# Reworking an Antibody Fv Against a Glycosyltransferase Surface

A glutamate is the most distinctive residue of this site. It lies among largely greasy helical neighbours, and several side chains of the antibody crowd around it. A binder here had to satisfy one negative charge while covering a good deal of hydrophobic surface.

The target was a glycosyltransferase from Eubacteriales, possibly one domain of the full protein; enzymes of this family transfer sugars onto other molecules. The binder was an antibody Fv, a heavy-chain and a light-chain variable domain. Structures and outcomes alike were computed, from a model's own judgement of the interface, and not measured. Whether any of these designs really binds is unknown.

Target sequence: MTNKEKNFASAVVYIHNAENRVEIFLTTIMEVMEENFEHSEIICVNDSSDDNSLNLIKKVSVLASTTSISVINMSYFHGLELSMNAGVDMSIGDFVFEFDNTYVSASKDGV

Starting design: VH: QVQLQQSGAELMNPGASVKISCKSTGYTSTKYKVEWVKQRPGHGLEWMGEIWPLVDVTNHNEKFKGKAIFTADASSNTAYMELSSLTSEDSAVYYCARTDFPRGRYLKYWGQGTLVTVSA VL: DVLMTQTPLSLPVSLGDQASISCRSSQTLEGIFGEYFIEWYLQKPGQSPKLLIYKLSNRASGVPDRVSGSGSGTDFTLKISRVEAEDLGVYYCFQALLKPSTFGGGTKLEIK

Computed backbone of the complex, before any changes:
């Protein structure tokens, strides 16, 4: 028996040059959102990646079934804080979850 | 129930190419990956790479870039791996394994293995 | 690439003994939700590998509860509380957090 949260949830995800992990990041978030929420969205904030990140985001997005996926492309590198603010501003959820991939770049800033 | 059937053993000359098939039965979803694993005689398992047909994504272990090509045919539920420019180092058993999204991130279903022998 | 180091390489036991196999990763395997992306596989002679444990401690269907996984950070353990003949073979740990995914070198569980 599935007991899903009925309030809308938004996941805001920071992406910068994450081609080696964005597939795993997004599919993990999709899995959790679709398992736990009846209504959800994922907003990917692409902070001017120059690797394969954006292409992978677009390709992986076809896996979503009940969550919607949007991409915000920052026109130049803004860094985590400004990029996440842009993503949160575009979110429509009653709950907003913020995710970053700083595991590669920041030891103390885990989610 | 999902089952994976691989093509039969191959005896190959050096420099040739071989294409190994992995046919899936019992599938109810198109959201799957096929992953390929190499095992040389007396050695451990080595992840070669993967293909996600629906997503049109492949990932390679760097060691196998240029050696292995992954393809899939949705109409026959069959994935393929082609090995090129064969050498004795390519003599191994090759397994296919399948994971299903969303709850199949682990290698739940395995083929029976395909032995490739490259003559010295 | 994430290096997965298993110890011991060979683990001789008597039936009924407890067995403990260690796997150490070169990087944390903790995902964004605090889950650990480590899996354990058993390969019996002449057979394909079979999934035992996923996401650190979850047993796959049909795996007896005498088989358990644990750990944190970079240190992981597979335990078999009372070894039976069906448990013999080679055990592999596997990380699925970062591409390329990588296997440990294997641990052969065998009768003394």

Residues are numbered sequentially along each chain, not by an antibody numbering scheme.

The glutamate is the target's E23. In the starting design, heavy-chain K33 formed a salt bridge with it, heavy-chain N59 hydrogen-bonded to it, and heavy-chain W52 lay against it. Heavy-chain E50, also acidic, sat close by. Around this charge, the heavy chain covered the target's K59, V60, V62 and L63 with its second loop, CDR-H2, and T27, M30 and L63 with F101 of CDR-H3. The light chain covered F25, T28, I29, V32 and F99 with I32 and F33 of CDR-L1.

Each mutant below was built on the best design so far and compared with it.

## 1. Heavy-chain positions 33 and 54

The first mutant carried two heavy-chain edits: K to S at position 33, in CDR-H1, and L to S at position 54, in CDR-H2. K33 made the salt bridge with the target's E23, while L54 only grazed V62.

Together the edits were predicted to be harmless, and the starting design remained the best design so far. S33 had no lasting contact with the target, and S54 made only slight contact with L63. Nearby, the backbone hydrogen bond from heavy-chain D56 to K59 was lost, as was the contact of heavy-chain V57 with L56. The salt bridge may have been dispensable because W52 and N59 still engaged E23.

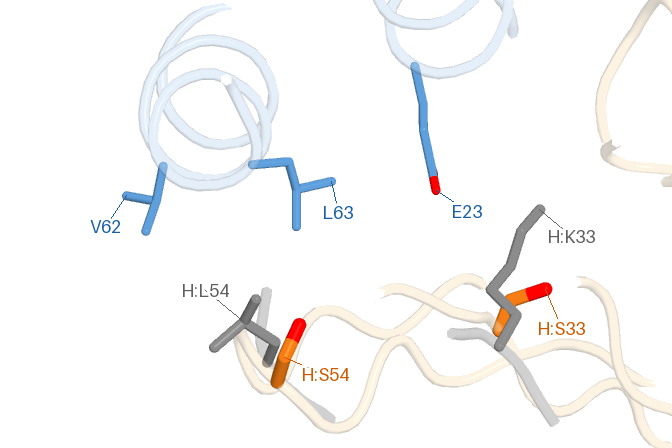
Heavy-chain K to S at position 33 and L to S at position 54, with the old side chains in gray, the new ones in orange and the target's E23, V62 and L63 in blue. Dashes in these pictures mark polar contacts in a single prediction; the discussion ignores those that don't recur across predictions.

## 2. Heavy-chain position 31 and light-chain position 32

This mutant combined K to W at heavy-chain position 31, in CDR-H1, with I to S at light-chain position 32, in CDR-L1. The K31 side chain hydrogen-bonded to the backbone of the target's L63 and rested against that residue. I32 nestled against F25 and F99.

The modelled interaction became far weaker, and the edits were not kept. The model could not place this mutant reliably, so its new contacts cannot be read. A small polar serine probably suits the greasy F25 and F99 poorly, but the two edits were not separated.

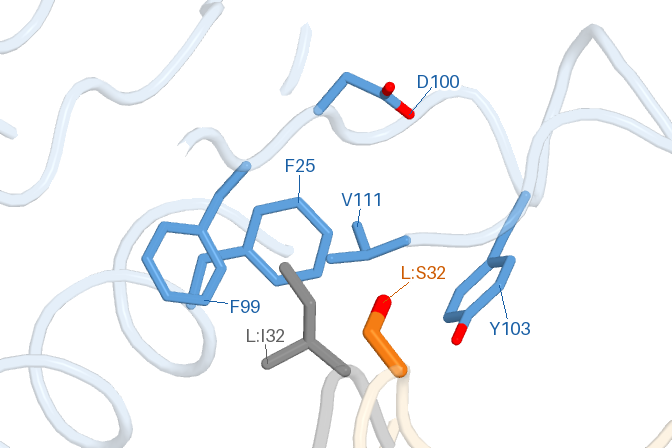
Light-chain I to S at position 32, with the mutant laid onto the earlier design's pose, near the target's F25, F99, D100, Y103 and V111.

## 3. Heavy-chain positions 55 and 105

Next came V to L at position 55, in CDR-H2, and R to S at position 105, in CDR-H3, both in the heavy chain. V55 covered the target's K59, V60, V62 and L63. R105 was busier: it hydrogen-bonded to T27, through both its side chain and its backbone, and formed a salt bridge with E31.

The pair was predicted to be helpful, and this mutant became the best design so far. L55 kept all four of V55's neighbours, whereas S105 had no steady contact. Elsewhere, heavy-chain L54 now rested on V62, and the backbone of heavy-chain R103 hydrogen-bonded to E31. Leucine's larger nonpolar side chain may have suited the greasy patch better, though the pairing leaves each edit's share unknown.

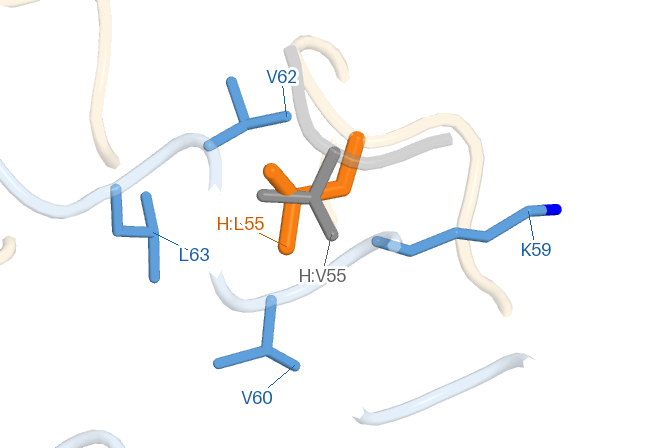
Heavy-chain V to L at position 55, near the target's K59, V60, V62 and L63.

## 4. Heavy-chain position 101 and light-chain position 99

Two edits were made here: F to E at heavy-chain position 101, in CDR-H3, and K to R at light-chain position 99, in CDR-L3. F101 lay against the target's T27, M30, E31 and L63. K99 paired backbone to backbone with N20 and also touched its side of the surface.

The modelled interaction weakened greatly, so the previous design was retained. The binder shifted in its pose. E101 had no steady contact, while R99 kept the backbone pairing and gained a salt bridge with E23. Heavy-chain R103 found T27 and E34, but heavy-chain K31, W52 and L54 lost contacts with L63, E23 and V62 respectively. A charged glutamate is a likely misfit beside M30 and L63, although this mutant alone cannot assign the blame.

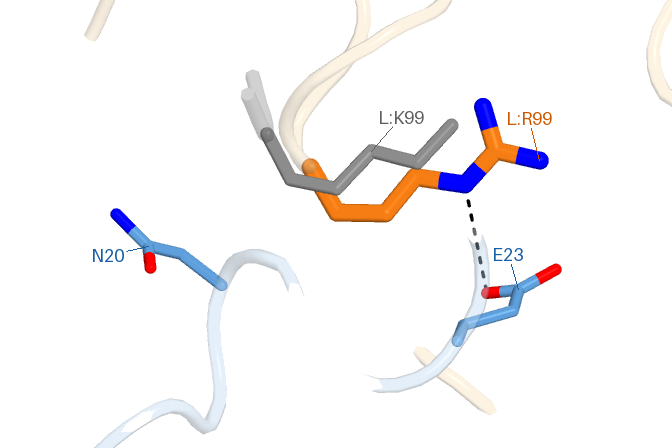
Light-chain K to R at position 99, near the target's N20 and E23.

## 5. Heavy-chain position 57

A single edit followed, V to L at heavy-chain position 57, in CDR-H2. V57 sat against the target's L56 and K59.

The edit was predicted to be helpful, and it was carried forward in the new best design so far. L57 touched the same two residues, and the one listed loss was the contact between heavy-chain L55 and V60. The contacts therefore do not explain the gain; a larger nonpolar side chain beside L56 is a plausible reason.

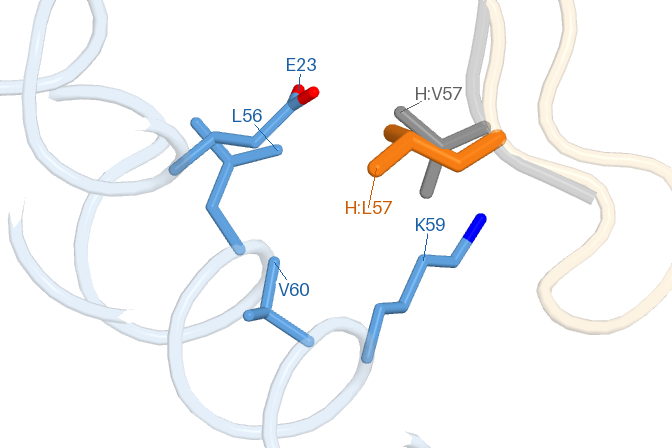
Heavy-chain V to L at position 57, near the target's E23, L56, K59 and V60.

## 6. Heavy-chain position 50

The edit was E to L at heavy-chain position 50, in CDR-H2. E50 sat near the target's E23, placing two negative charges close together, an arrangement that might look unfavourable.

Even so, removing the charge was predicted to be harmful, and E50 stayed. L50 only brushed E23, and heavy-chain N59 lost its hydrogen bond to that same residue. A nonpolar leucine may simply have been a poor neighbour for a charged glutamate.

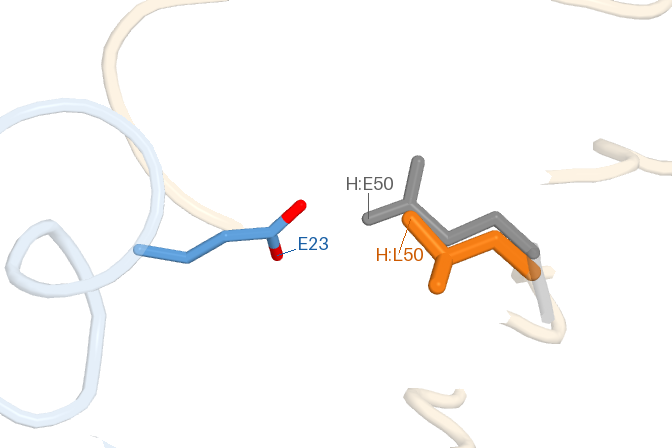
Heavy-chain E to L at position 50, near the target's E23.

## 7. Heavy-chain position 55, to tryptophan

This mutant changed L to W at heavy-chain position 55. L55 was in contact with the target's K59, V62 and L63.

The modelled interaction became much weaker, and L55 was kept. W55 still met V62 and L63 but not K59. Around it, heavy-chain K31 drew off L63, W52 lost its hydrogen bond to E23, and L54 left V62. Tryptophan's bulk probably disturbed its neighbours.

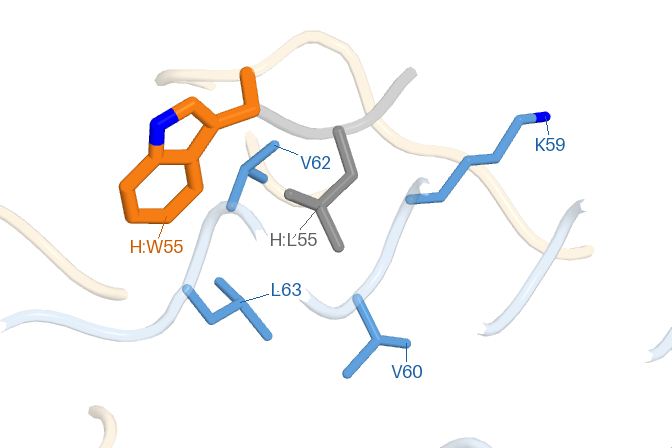
Heavy-chain L to W at position 55, near the target's K59, V60, V62 and L63.

## 8. Heavy-chain position 52 and light-chain position 99

The edits were W to K at heavy-chain position 52, in CDR-H2, and K to Q at light-chain position 99. W52 hydrogen-bonded to the target's E23 and covered both E23 and L63. K99 formed a salt bridge with E23, paired through its backbone with N20, and leaned on N20 and I24.

Together they were predicted to be strongly harmful, and neither was kept. No placement of this mutant could be trusted, so there are no new contacts to interpret. Glutamine has no charge to offer E23, which may have contributed, but the edits remain entangled.

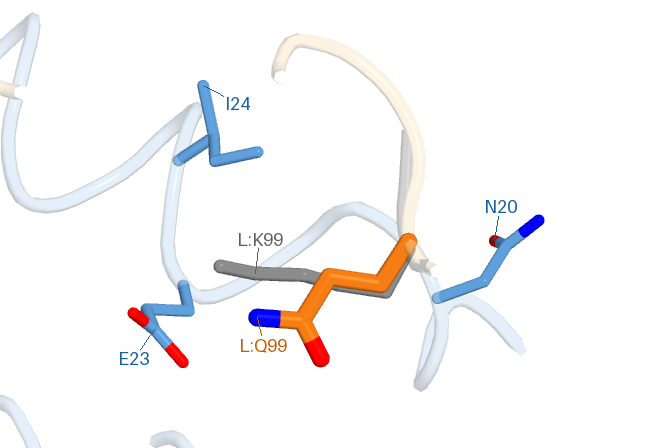
Light-chain K to Q at position 99, with the mutant laid onto the earlier design's pose, near the target's N20, E23 and I24.

## 9. Heavy-chain position 101, to aspartate

Here F to D at heavy-chain position 101 was tried alone. F101 was in contact with the target's T27, M30 and L63.

The modelled interaction weakened, and F101 stayed in place. The pose shifted, leaving D101 without a steady partner. Heavy-chain R103 gained a salt bridge with E34, but K31 lost its contacts with L63 and W52 its hydrogen bond to E23. The likely reason is polarity: a charged side chain cannot replace a greasy one beside M30 and L63.

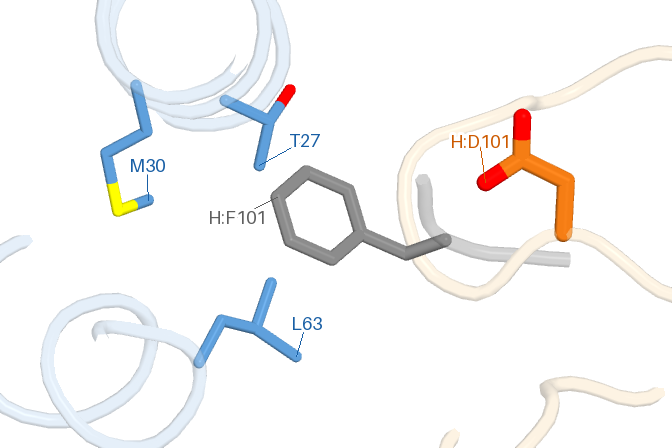
Heavy-chain F to D at position 101, near the target's T27, M30 and L63.

## 10. Heavy-chain position 55, to threonine

Position 55 of the heavy chain was edited again, this time from L to T. L55 was still covering the target's K59, V62 and L63.

The edit was predicted to be harmful, so leucine remained. T55 reached only V62. The backbone hydrogen bond from heavy-chain D56 to K59 disappeared, as did the salt bridge between light-chain K99 and E23. Threonine is smaller and more polar than leucine, and probably covered too little of the patch.

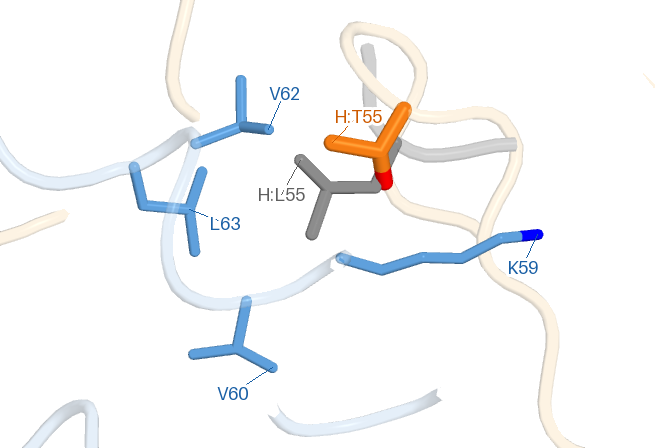
Heavy-chain L to T at position 55, near the target's K59, V60, V62 and L63.

## 11. Heavy-chain position 101, to leucine

This mutant replaced F with L at heavy-chain position 101, exchanging one greasy side chain for another. F101 touched the target's T27, M30 and L63.

A large loss of modelled strength followed, and F101 was retained. The pose shifted again, and L101 held no steady contact. Heavy-chain W52 lost its hydrogen bond to E23, heavy-chain P102 its contact with E31, and light-chain K99 its salt bridge with E23. Being nonpolar was evidently not enough in the model; the flat aromatic ring may matter here.

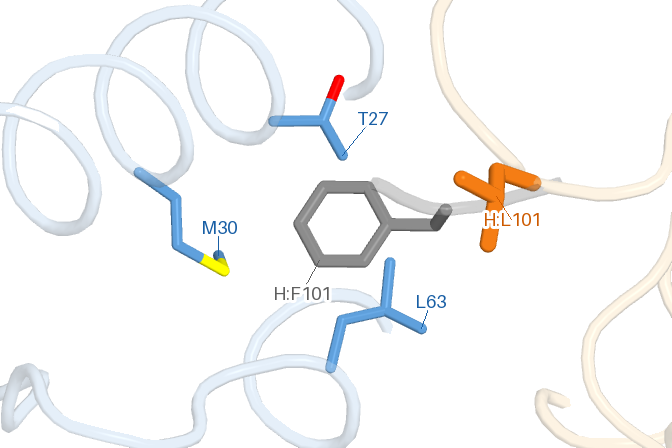
Heavy-chain F to L at position 101, near the target's T27, M30 and L63.

## 12. Heavy-chain position 103 and light-chain position 33

The two edits were R to K at heavy-chain position 103, in CDR-H3, and F to V at light-chain position 33, in CDR-L1. R103 used its backbone to hydrogen-bond to the target's E31. F33 spread over T28, I29, V32 and F99.

The pair was predicted to be harmless, with no real change in either direction, and the best design so far stood. K103 had no steady contact, and the smaller V33 kept only T28 and F99. These losses do not explain the neutral result, and one edit may have masked the other.

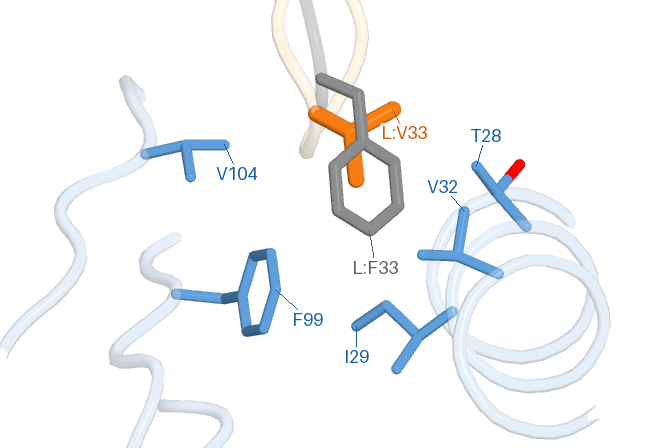
Light-chain F to V at position 33, near the target's T28, I29, V32, F99 and V104.

## 13. Heavy-chain position 55, to tyrosine

The edit was L to Y at heavy-chain position 55. L55 was in contact with the target's K59, V62 and L63.

It was predicted to be strongly harmful, and L55 was kept. The Y55 side chain did gain a hydrogen bond to the backbone of V62 and still lay against V62 and L63. But L54 left V62, D56 lost its backbone hydrogen bond to K59, and L57 left L56, all in the heavy chain. The larger aromatic side chain probably cost more in its neighbours' contacts than it gained.

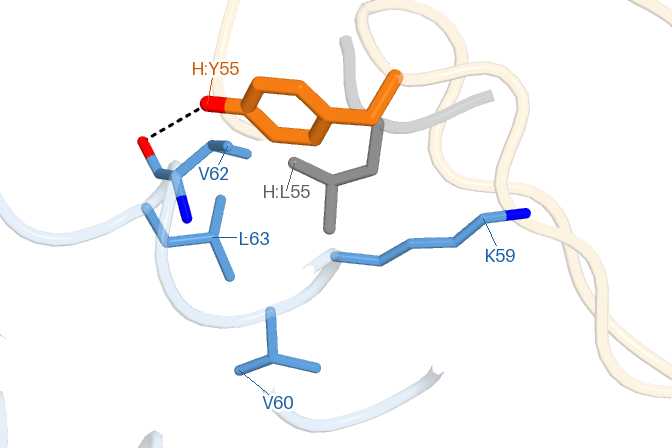
Heavy-chain L to Y at position 55, near the target's K59, V60, V62 and L63.

## 14. Light-chain position 99, to threonine

This time K to T at light-chain position 99 was tested by itself. K99 held its salt bridge with the target's E23, its backbone pairing with N20, and its contacts with N20 and I24.

The modelled interaction became far weaker, and K99 stayed. The binder settled in a different pose, where T99 made only slight contact with K6 and E38. Threonine carries no positive charge to answer E23, a likely part of the reason.

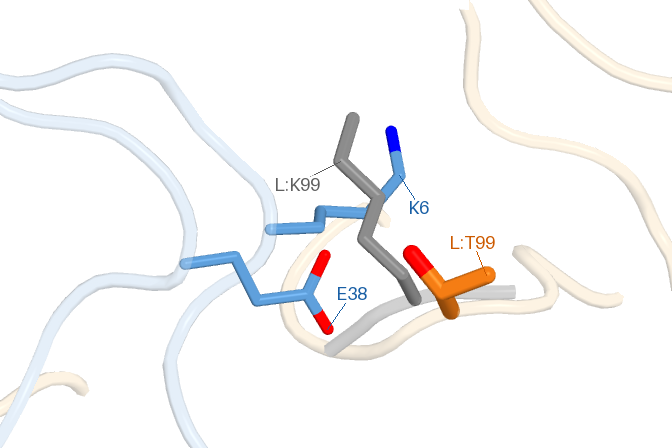
Light-chain K to T at position 99, with the old binder laid onto the new pose, near the target's K6 and E38.

## 15. Light-chain position 32, to proline

The edit was I to P at light-chain position 32, in CDR-L1. I32 sat among the target's F25, I29, F99 and V104.

It was predicted to be helpful, and the mutant became the best design so far. P32 touched F25, T28, I29 and F99, giving up V104. Light-chain F37 also came to rest on T28, and light-chain L97 on F25. Proline is nonpolar, as this greasy pocket seems to prefer, and the added neighbouring contacts may account for some of the gain.

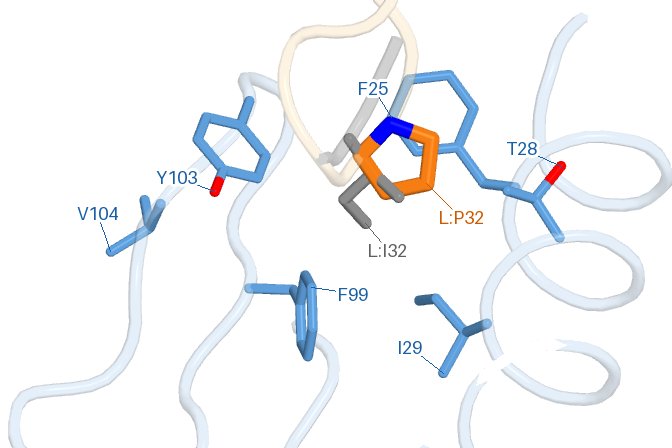
Light-chain I to P at position 32, near the target's F25, T28, I29, F99, Y103 and V104.

## The overall best design

The overall best was the mutant with proline at light-chain position 32. It differed from the start by V to L at 55, R to S at 105 and V to L at 57 in the heavy chain, and I to P at 32 in the light chain. Its modelled interaction was far stronger than that of the starting design, and its interface was predicted with confidence.

Final design: VH: QVQLQQSGAELMNPGASVKISCKSTGYTSTKYKVEWVKQRPGHGLEWMGEIWPLLDLTNHNEKFKGKAIFTADASSNTAYMELSSLTSEDSAVYYCARTDFPRGSYLKYWGQGTLVTVSA VL: DVLMTQTPLSLPVSLGDQASISCRSSQTLEGPFGEYFIEWYLQKPGQSPKLLIYKLSNRASGVPDRVSGSGSGTDFTLKISRVEAEDLGVYYCFQALLKPSTFGGGTKLEIK

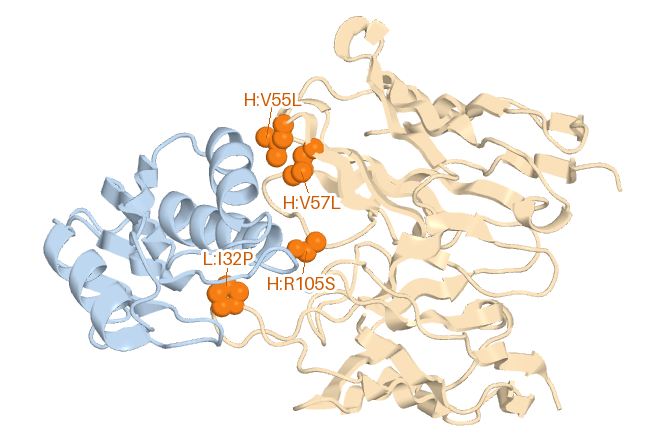
The whole final complex, with the target in pale blue, the binder in pale orange and the side chains that differ from the start as orange spheres.

## What this target wants from a binder

The predictions favored a greasy, well-fitted heavy-chain surface over the target's L56, K59, V62 and L63. At position 55 that meant leucine: threonine was predicted to be worse, and tryptophan and tyrosine much worse, so both too little and too much side chain were penalized. At position 57, leucine was favored over valine.

Heavy-chain position 101 called for phenylalanine against T27, M30 and L63. Aspartate and leucine each weakened the modelled interaction, as did glutamate in a paired mutant, so neither an acid nor a merely greasy replacement is favored.

Around E23, the predictions favored keeping lysine at light-chain position 99. Threonine alone was strongly harmful; arginine and glutamine also did badly, but only alongside other edits. Heavy-chain E50 was better left alone despite its matching charge. W52 contacted E23 and L63 in the final model, yet its importance was tested only in a pair. K33's salt bridge looked less critical, since its loss was harmless together with the edit at 54.

Near F25 and F99, light-chain position 32 favored a nonpolar residue, with proline ahead of isoleucine; serine fared badly, though in company with another edit. Heavy-chain position 105 tolerated serine beside the leucine at 55, but its own effect remains unresolved, as do those of heavy-chain 103 and light-chain 33. Overall, the predictions favor nonpolar side chains of the right size over the greasy patches, a positive charge for E23, and caution with polar or oversized replacements at the centre.